# Mutating a minibinder against a bacterial transcriptional regulator

The target was a bacterial transcriptional regulator protein, possibly a single domain of it.

Target sequence: MKDLKNALDLENYIVNDLKTDEDIKLYLNANLKDYLEDGDFNSFCRALEIVIKAKDTVAGFAQKAGISRTHLYSIFKNEKEPKFSTVVKIFQELGYELEIA

Starting binder sequence: HKKKSKKAYLDILKKFRKVFEKEYNKIAKELDEDSEDFNKKLHEKLIDYLLEEGYISEEQYEELKELAKEKNAEDSHEVFKVLAIVLKKIAQ

This is the structural model for those sequences.
Amino acid sequence: MKDLKNALDLENYIVNDLKTDEDIKLYLNANLKDYLEDGDFNSFCRALEIVIKAKDTVAGFAQKAGISRTHLYSIFKNEKEPKFSTVVKIFQELGYELEIA
Amino acid sequence: HKKKSKKAYLDILKKFRKVFEKEYNKIAKELDEDSEDFNKKLHEKLIDYLLEEGYISEEQYEELKELAKEKNAEDSHEVFKVLAIVLKKIAQ
Repeated sequence: MKDLKNALDLENYIVNDLKTDEDIKLYLNANLKDYLEDGDFNSFCRALEIVIKAKDTVAGFAQKAGISRTHLYSIFKNEKEPKFSTVVKIFQELGYELEIA
Repeated sequence: HKKKSKKAYLDILKKFRKVFEKEYNKIAKELDEDSEDFNKKLHEKLIDYLLEEGYISEEQYEELKELAKEKNAEDSHEVFKVLAIVLKKIAQ
């Protein structure tokens, strides 16, 4: 689902409901759990767009993470699969670390 | 009077978004996104989902279906008004 009018409106409702860093973390973890169970990476990338927008603008986030805005949008629209290093940059800019438990 | 935890609410939002995306993409293969029927079909599928999951009663289902018919569902705001009503009811 790409820059469709109705999809943007739903995303904005969800973004507005992610009011705290804990809300963002809960939402992201719920989506990550689904990805680990069903392998739907495209849906997970759309969840990344939502949590990024809850923390910052896409442009501001891109600059801080060292990822081009165009590349982030292509990931959100499922037009390009990101390298793992790109996923790590996104998590680190969101304030998270990846660990093996 | 009861409240669902924020975690449970956000999980419901996530599931609803995934259903929204699935149904949106299916309808977009058959109808123009600007067509009158697009939002109507999308609305109906989302309301069907809520009944199937047990989030709404059959009476609420019929009320929401009639509300969607009475309002012009061409505008994304009309879709979100129905969604917001239902999601707030689920969260309470």

All structures and effects on binding described here were computed, and none was measured.

## D34N

All told, the D34N mutant was predicted to bind no differently from the starting design, which served as the first reference. Binder D34 lay in a loop and had no consistent partner on the target, and the asparagine only grazed target D3. Removing a charge this peripheral apparently mattered little, and the mutation was not kept.

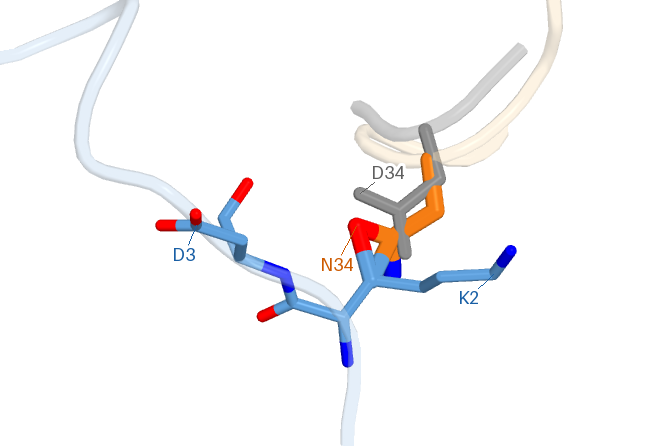
D34N beside target K2 and D3, with the old side chain in gray, the new one in orange and target residues in blue. Each close-up shows one of several predicted models, with close polar atoms joined by dashes; some don't hold up in repeat predictions, and the text doesn't count them.

## K3Y

With K3Y in place, predicted binding stayed level. Neither lysine nor tyrosine made a lasting target contact from this spot at the start of the binder's first helix. A salt bridge between binder E21 and target R46 disappeared elsewhere, at no evident cost. The reference was unchanged.

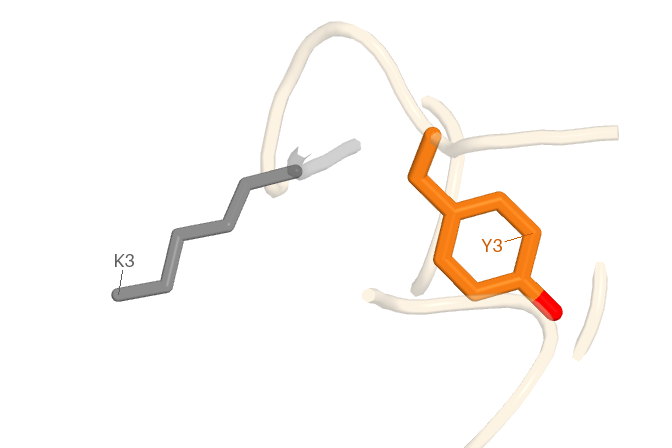
K3Y, with the old binder laid onto the new pose and no target residue near enough to be drawn.

## K6A

The K6A mutant fell far short of the reference in predicted binding. Binder K6, in the first helix, had rested against target D23 and formed a salt bridge with it. Alanine offers neither the reach nor the positive charge for that pairing, so the lysine probably anchored this end of the helix. The mutant could not be placed reliably on the target, which left that explanation an inference. K6 stayed.

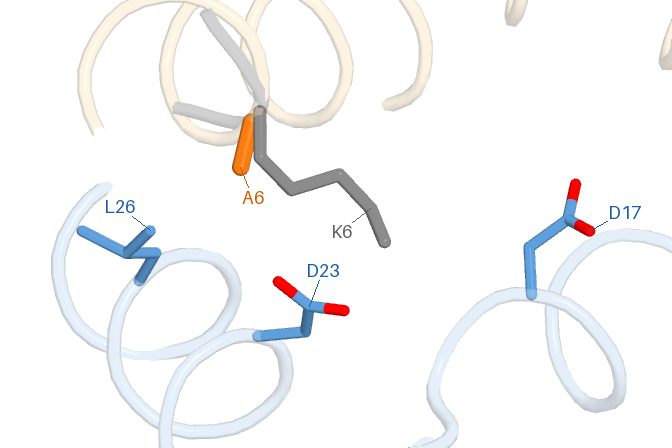
K6A, shown with target D17, D23 and L26.

## R17Q

Predicted binding under R17Q was severely impaired. Binder R17, midway along the first helix, had lain against target L10 and I14 while hydrogen bonding to target N31 and to both the side chain and backbone of target S43. Arginine suits such a mixed site because its long stem can cover nonpolar groups while its tip donates hydrogen bonds in several directions. Glutamine is shorter and uncharged, and presumably could not do both jobs. The prediction gave no trustworthy arrangement for the mutant, and R17 was retained.

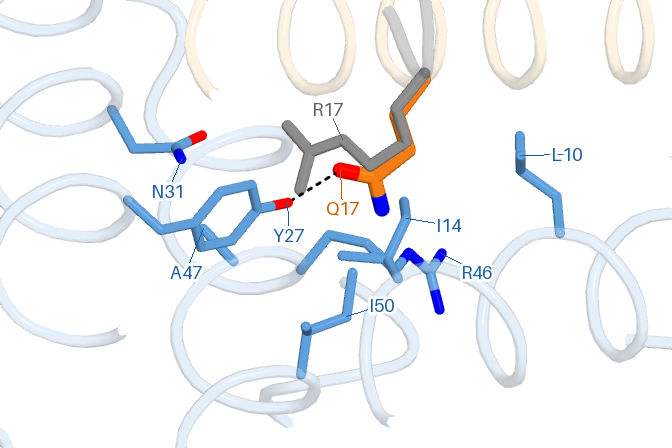
R17Q among target L10, I14, Y27, N31, R46, A47 and I50.

## F20Y

F20Y was likely neutral for binding relative to the reference. Binder F20, about a turn beyond R17, had touched target M1, N6, A7 and L10. Tyrosine kept all of these but M1 and added a hydrogen bond to the backbone of target A7, while binder E21 lost its contact and salt bridge with target R46. The site seemed to accept either aromatic ring, with no net reward for the hydroxyl. The mutation was not adopted.

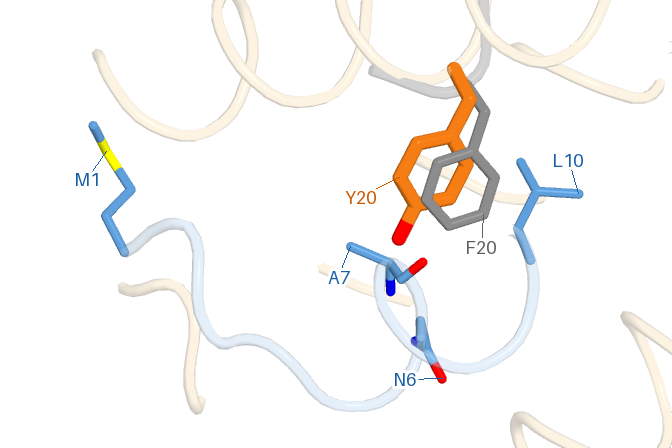
F20Y next to target M1, N6, A7 and L10.

## F38K

Overall, the F38K mutant was predicted to bind more weakly. Binder F38, in the second helix, had only brushed target N6, and the lysine version yielded no dependable model of the complex. So slight a contact did not explain the loss. The phenylalanine may have supported the binder's own fold, which a charged side chain would do poorly. F38 was left in place.

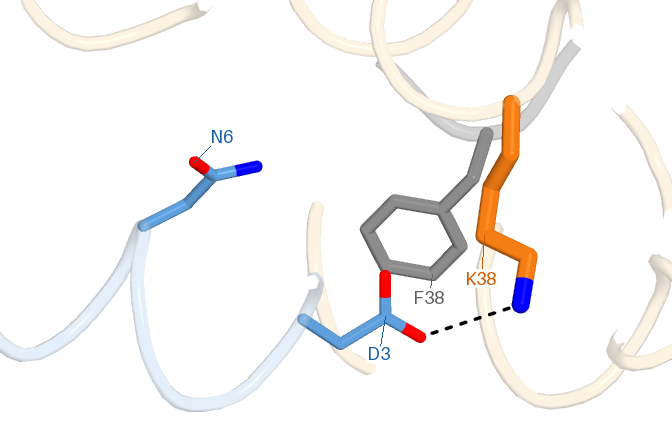
F38K near target D3 and N6.

## K14R

With K14R, predicted binding rose. Binder K14, in the first helix, had stretched across target Y27, A30, N31 and D34, forming a salt bridge with that aspartate, and arginine had just the same partners. Its broader, flatter tip may have fitted the surface better, though the contacts alone did not show why.

Elsewhere, binder L10 slipped off target L26, and binder E21 left target R46 to sit against target S43, close to the like charge of target D40. K14R became the new reference.

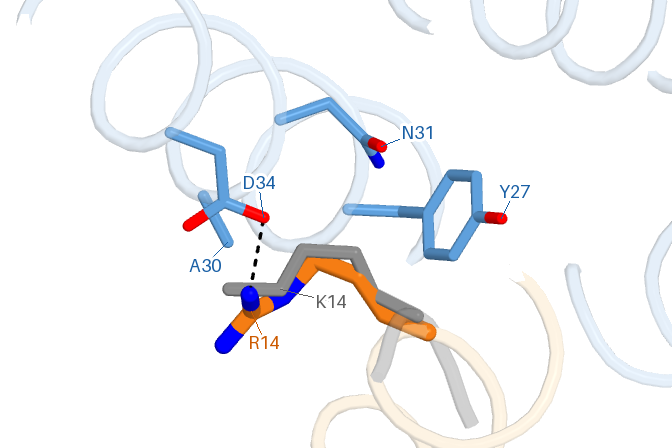
K14R with target Y27, A30, N31 and D34.

## K7M

The K7M mutant underperformed the reference in the prediction. Binder K7, in the first helix, had laid its side chain against target L26. Methionine might seem a natural partner for leucine, but it hardly reached it, and binder H77 also lost contact with target D9. The lysine's hydrocarbon stem apparently served this patch well already, and K7 was kept.

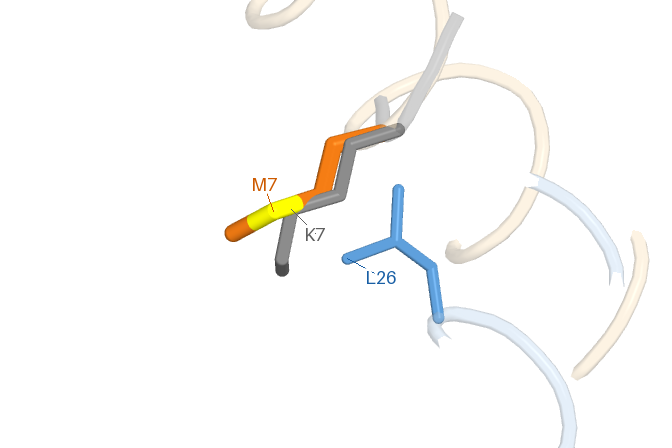
K7M beside target L26.

## R14W, N39H and A73M

Predicted binding was badly impaired when R14W, N39H and A73M were combined. Binder R14 had covered target Y27, A30, N31 and D34 and paired with the aspartate's charge. Binder N39 in the second helix and A73 in the third had no persistent target contacts in the reference.

No reliable complex emerged for the mutant. Tryptophan may have been too bulky for the site, but the other mutations could equally have disturbed the binder, so the cause remained open. None was carried forward.

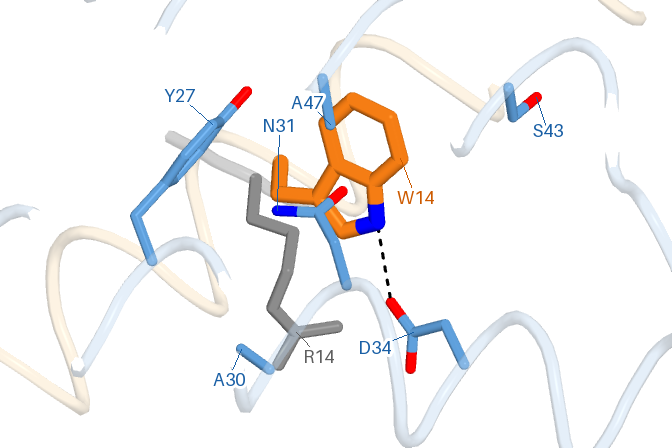
R14W among target Y27, A30, N31, D34, S43 and A47.

## F20Y on the K14R background

In this setting, F20Y was again likely neutral for binding. Binder F20 now touched only target L10. Tyrosine kept that contact, reached target A7 and once more hydrogen bonded to its backbone. As before, the extra bond brought no clear gain, perhaps because a hydroxyl must give up water to form it. The K14R design remained the reference.

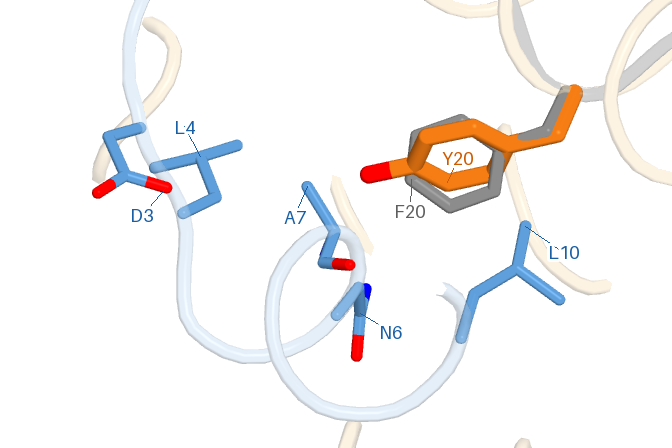
F20Y with target D3, L4, N6, A7 and L10.

## R17N

On balance, the R17N mutant was predicted to bind far more weakly. Asparagine still touched target L10 and I14, but it lost the hydrogen bonds that binder R17 had made to target Y27, N31 and S43. Farther along the helix, binder K6 lost its backbone hydrogen bond partner, target D17, and its close fit against target D23, while binder K7 left target L26.

Binder E21 regained its salt bridge to target R46, and binder Y24 bonded to the backbone of target D3, but these did not compensate. Together with R17Q, this suggested that the site needed arginine's length and polar tip. R17 stayed.

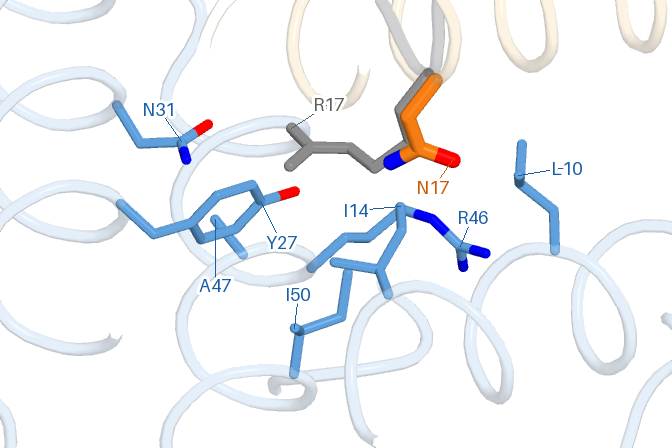
R17N among target L10, I14, Y27, N31, R46, A47 and I50.

## V19A

With V19A in place, predicted binding held steady. Although binder position 19 lay in the first helix, neither valine nor alanine engaged the target consistently, so trimming it had little to affect at the interface. The reference kept its valine.

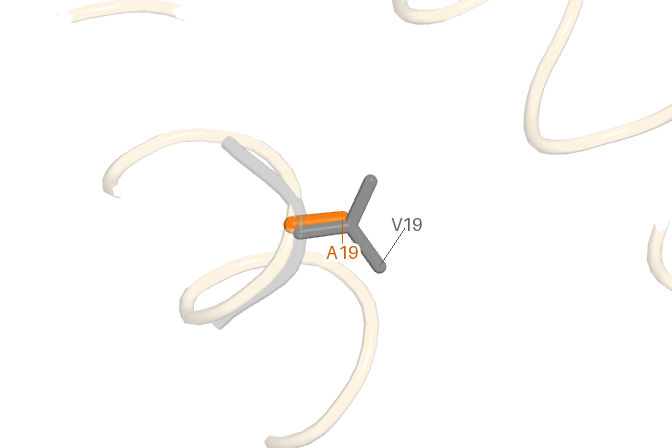
V19A, with no target residue close enough to be drawn.

## L10F, R14A and F20Y

The mutant combining L10F, R14A and F20Y outperformed the reference in predicted binding. Binder L10, in the first helix, had touched target L18 and D23, and the larger phenylalanine extended to target L26 and Y27 as well. Alanine at binder position 14 kept only target A30 and gave up the salt bridge to target D34. Binder Y20, like F20, lay against target L10.

The binder also shifted on the target. Its L13 met target Y27, and its K15 took over the pairing with target D34. Less favorably, binder K7 approached the like charge of target K33, and binder K6 lost some contact with target D17 and D23. Binder E21 moved clear of target D40.

Plausibly the ring at position 10 filled a largely nonpolar patch while the small alanine let the helix settle. F20Y alone had been neutral, but neither of the others was tested singly, so the gain belonged to the combination. All three entered the new reference.

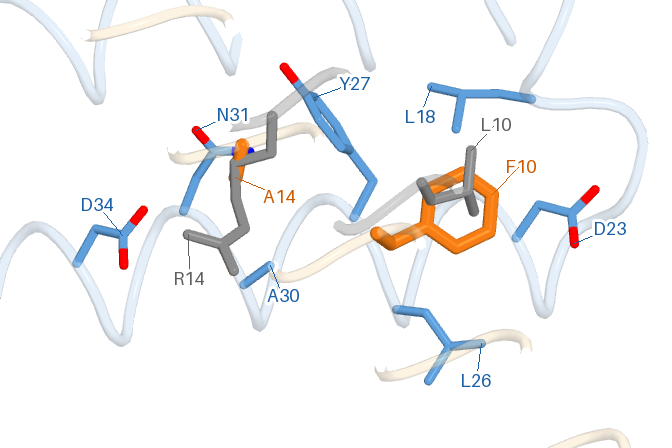
L10F and R14A with target L18, D23, L26, Y27, A30, N31 and D34.

## K7M, F10K and L42Y

Under K7M, F10K and L42Y together, predicted binding was greatly impaired. Binder M7 kept the contact with target L26 and removed the like-charge encounter with target K33. Binder K10 formed salt bridges with target D17 and D23 and still touched target L18 and L26, but lost target Y27. Binder Y42, in the second helix, reached target N6, which the leucine had not. Meanwhile binder Y9 switched its hydrogen bond from target D17 to target Y13.

The new salt bridges did not rescue the design. Placing a charge among the target's leucines may have been costly, but K7M had already lowered predicted binding by itself, and the blame could not be apportioned. The reference stood.

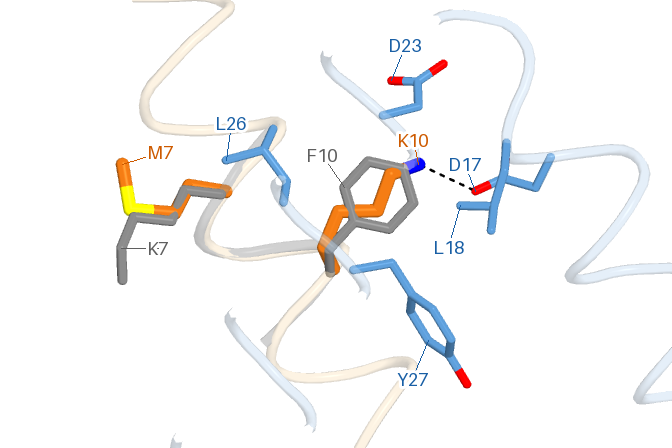
F10K and K7M with target D17, L18, D23, L26 and Y27.

## A84L

A84L was likely beneficial for binding relative to the reference. Binder A84, in the fourth helix, had already touched target Y13, and leucine offered that ring a larger nonpolar surface. Its neighbors closed in too: binder F80 and K81 came against target Y13, and the backbone of binder H77 hydrogen bonded to it. Binder R17 lost its contact with target L10. The improvement probably came from enclosing the tyrosine more snugly, and A84L joined the reference.

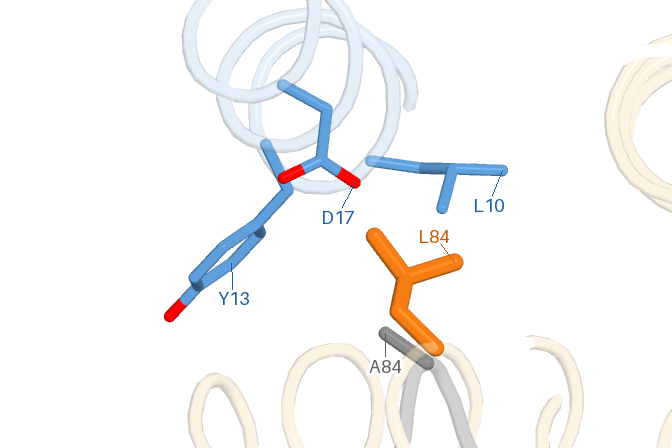
A84L beside target L10, Y13 and D17.

## E21L, L31F and H77N

Taken together, E21L, L31F and H77N left predicted binding about where it was. Leucine at binder position 21 kept the contact with target R46 and removed an acid that had sat near target E11, which now formed a salt bridge with binder R17. Binder position 31, in a loop, stayed off the target with either side chain.

In the fourth helix, binder N77 preserved the backbone hydrogen bond to target Y13 but lost the histidine's contact and hydrogen bond with target D9. Gains and losses may have cancelled, or each may have been minor. These mutations were not kept.

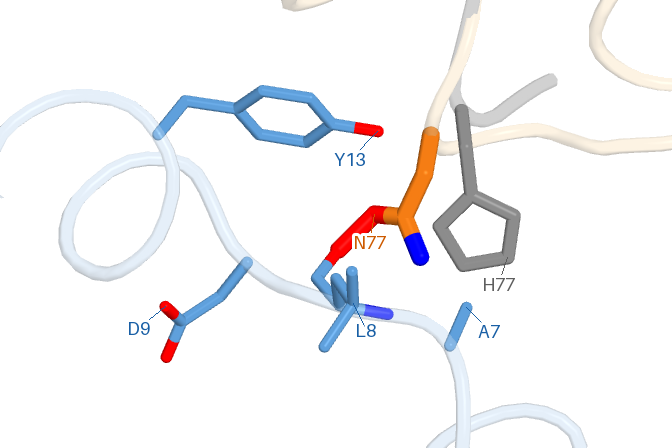
H77N near target A7, L8, D9 and Y13.

## The final design

The best design was the reference established by A84L. It differed from the start by L10F, K14A, F20Y and A84L, with position 14 having passed through arginine. Its interface was modelled with confidence, and it was predicted to bind far better than the starting design.

Final binder sequence: HKKKSKKAYFDILAKFRKVYEKEYNKIAKELDEDSEDFNKKLHEKLIDYLLEEGYISEEQYEELKELAKEKNAEDSHEVFKVLLIVLKKIAQ

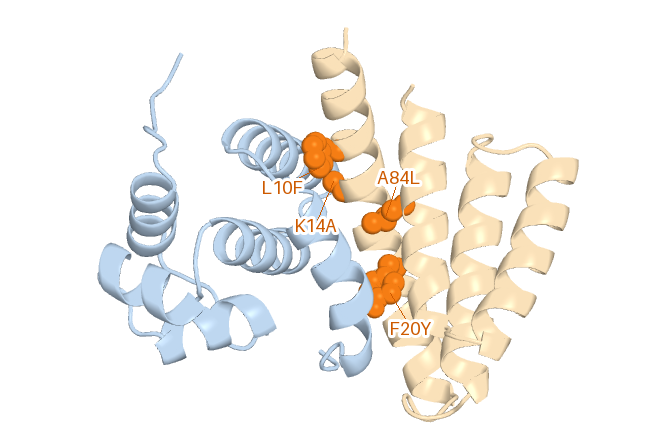
The final complex, with the target in pale blue, the binder in pale orange and side chains that differ from the start as orange spheres.

## What this target wants from a binder

The predictions favored an interface carried by the binder's first helix and supported by its fourth. They favored arginine at binder position 17, lying against target I14 and hydrogen bonding to target Y27, N31 and S43. Lysine suited both position 6, opposite target D23, and position 7, against target L26. In the fourth helix, leucine at position 84 was preferred to alanine, joining binder F80 and K81 around target Y13.

The best combination put phenylalanine at binder position 10, over target L18, L26 and Y27, with alanine at position 14 and binder K15 pairing with target D34 and E37. With leucine at position 10, arginine was preferred to lysine at position 14. Either phenylalanine or tyrosine served at position 20, beside target L10.

The predictions argued against shortening binder K6 or R17, putting methionine at position 7, or replacing F38 with lysine. Lysine at position 10 and tryptophan at position 14 were suspect, though tested only alongside other mutations. Changes at binder positions 3, 19 and 34 made little difference, and an added hydrogen bond or salt bridge did not by itself ensure better predicted binding.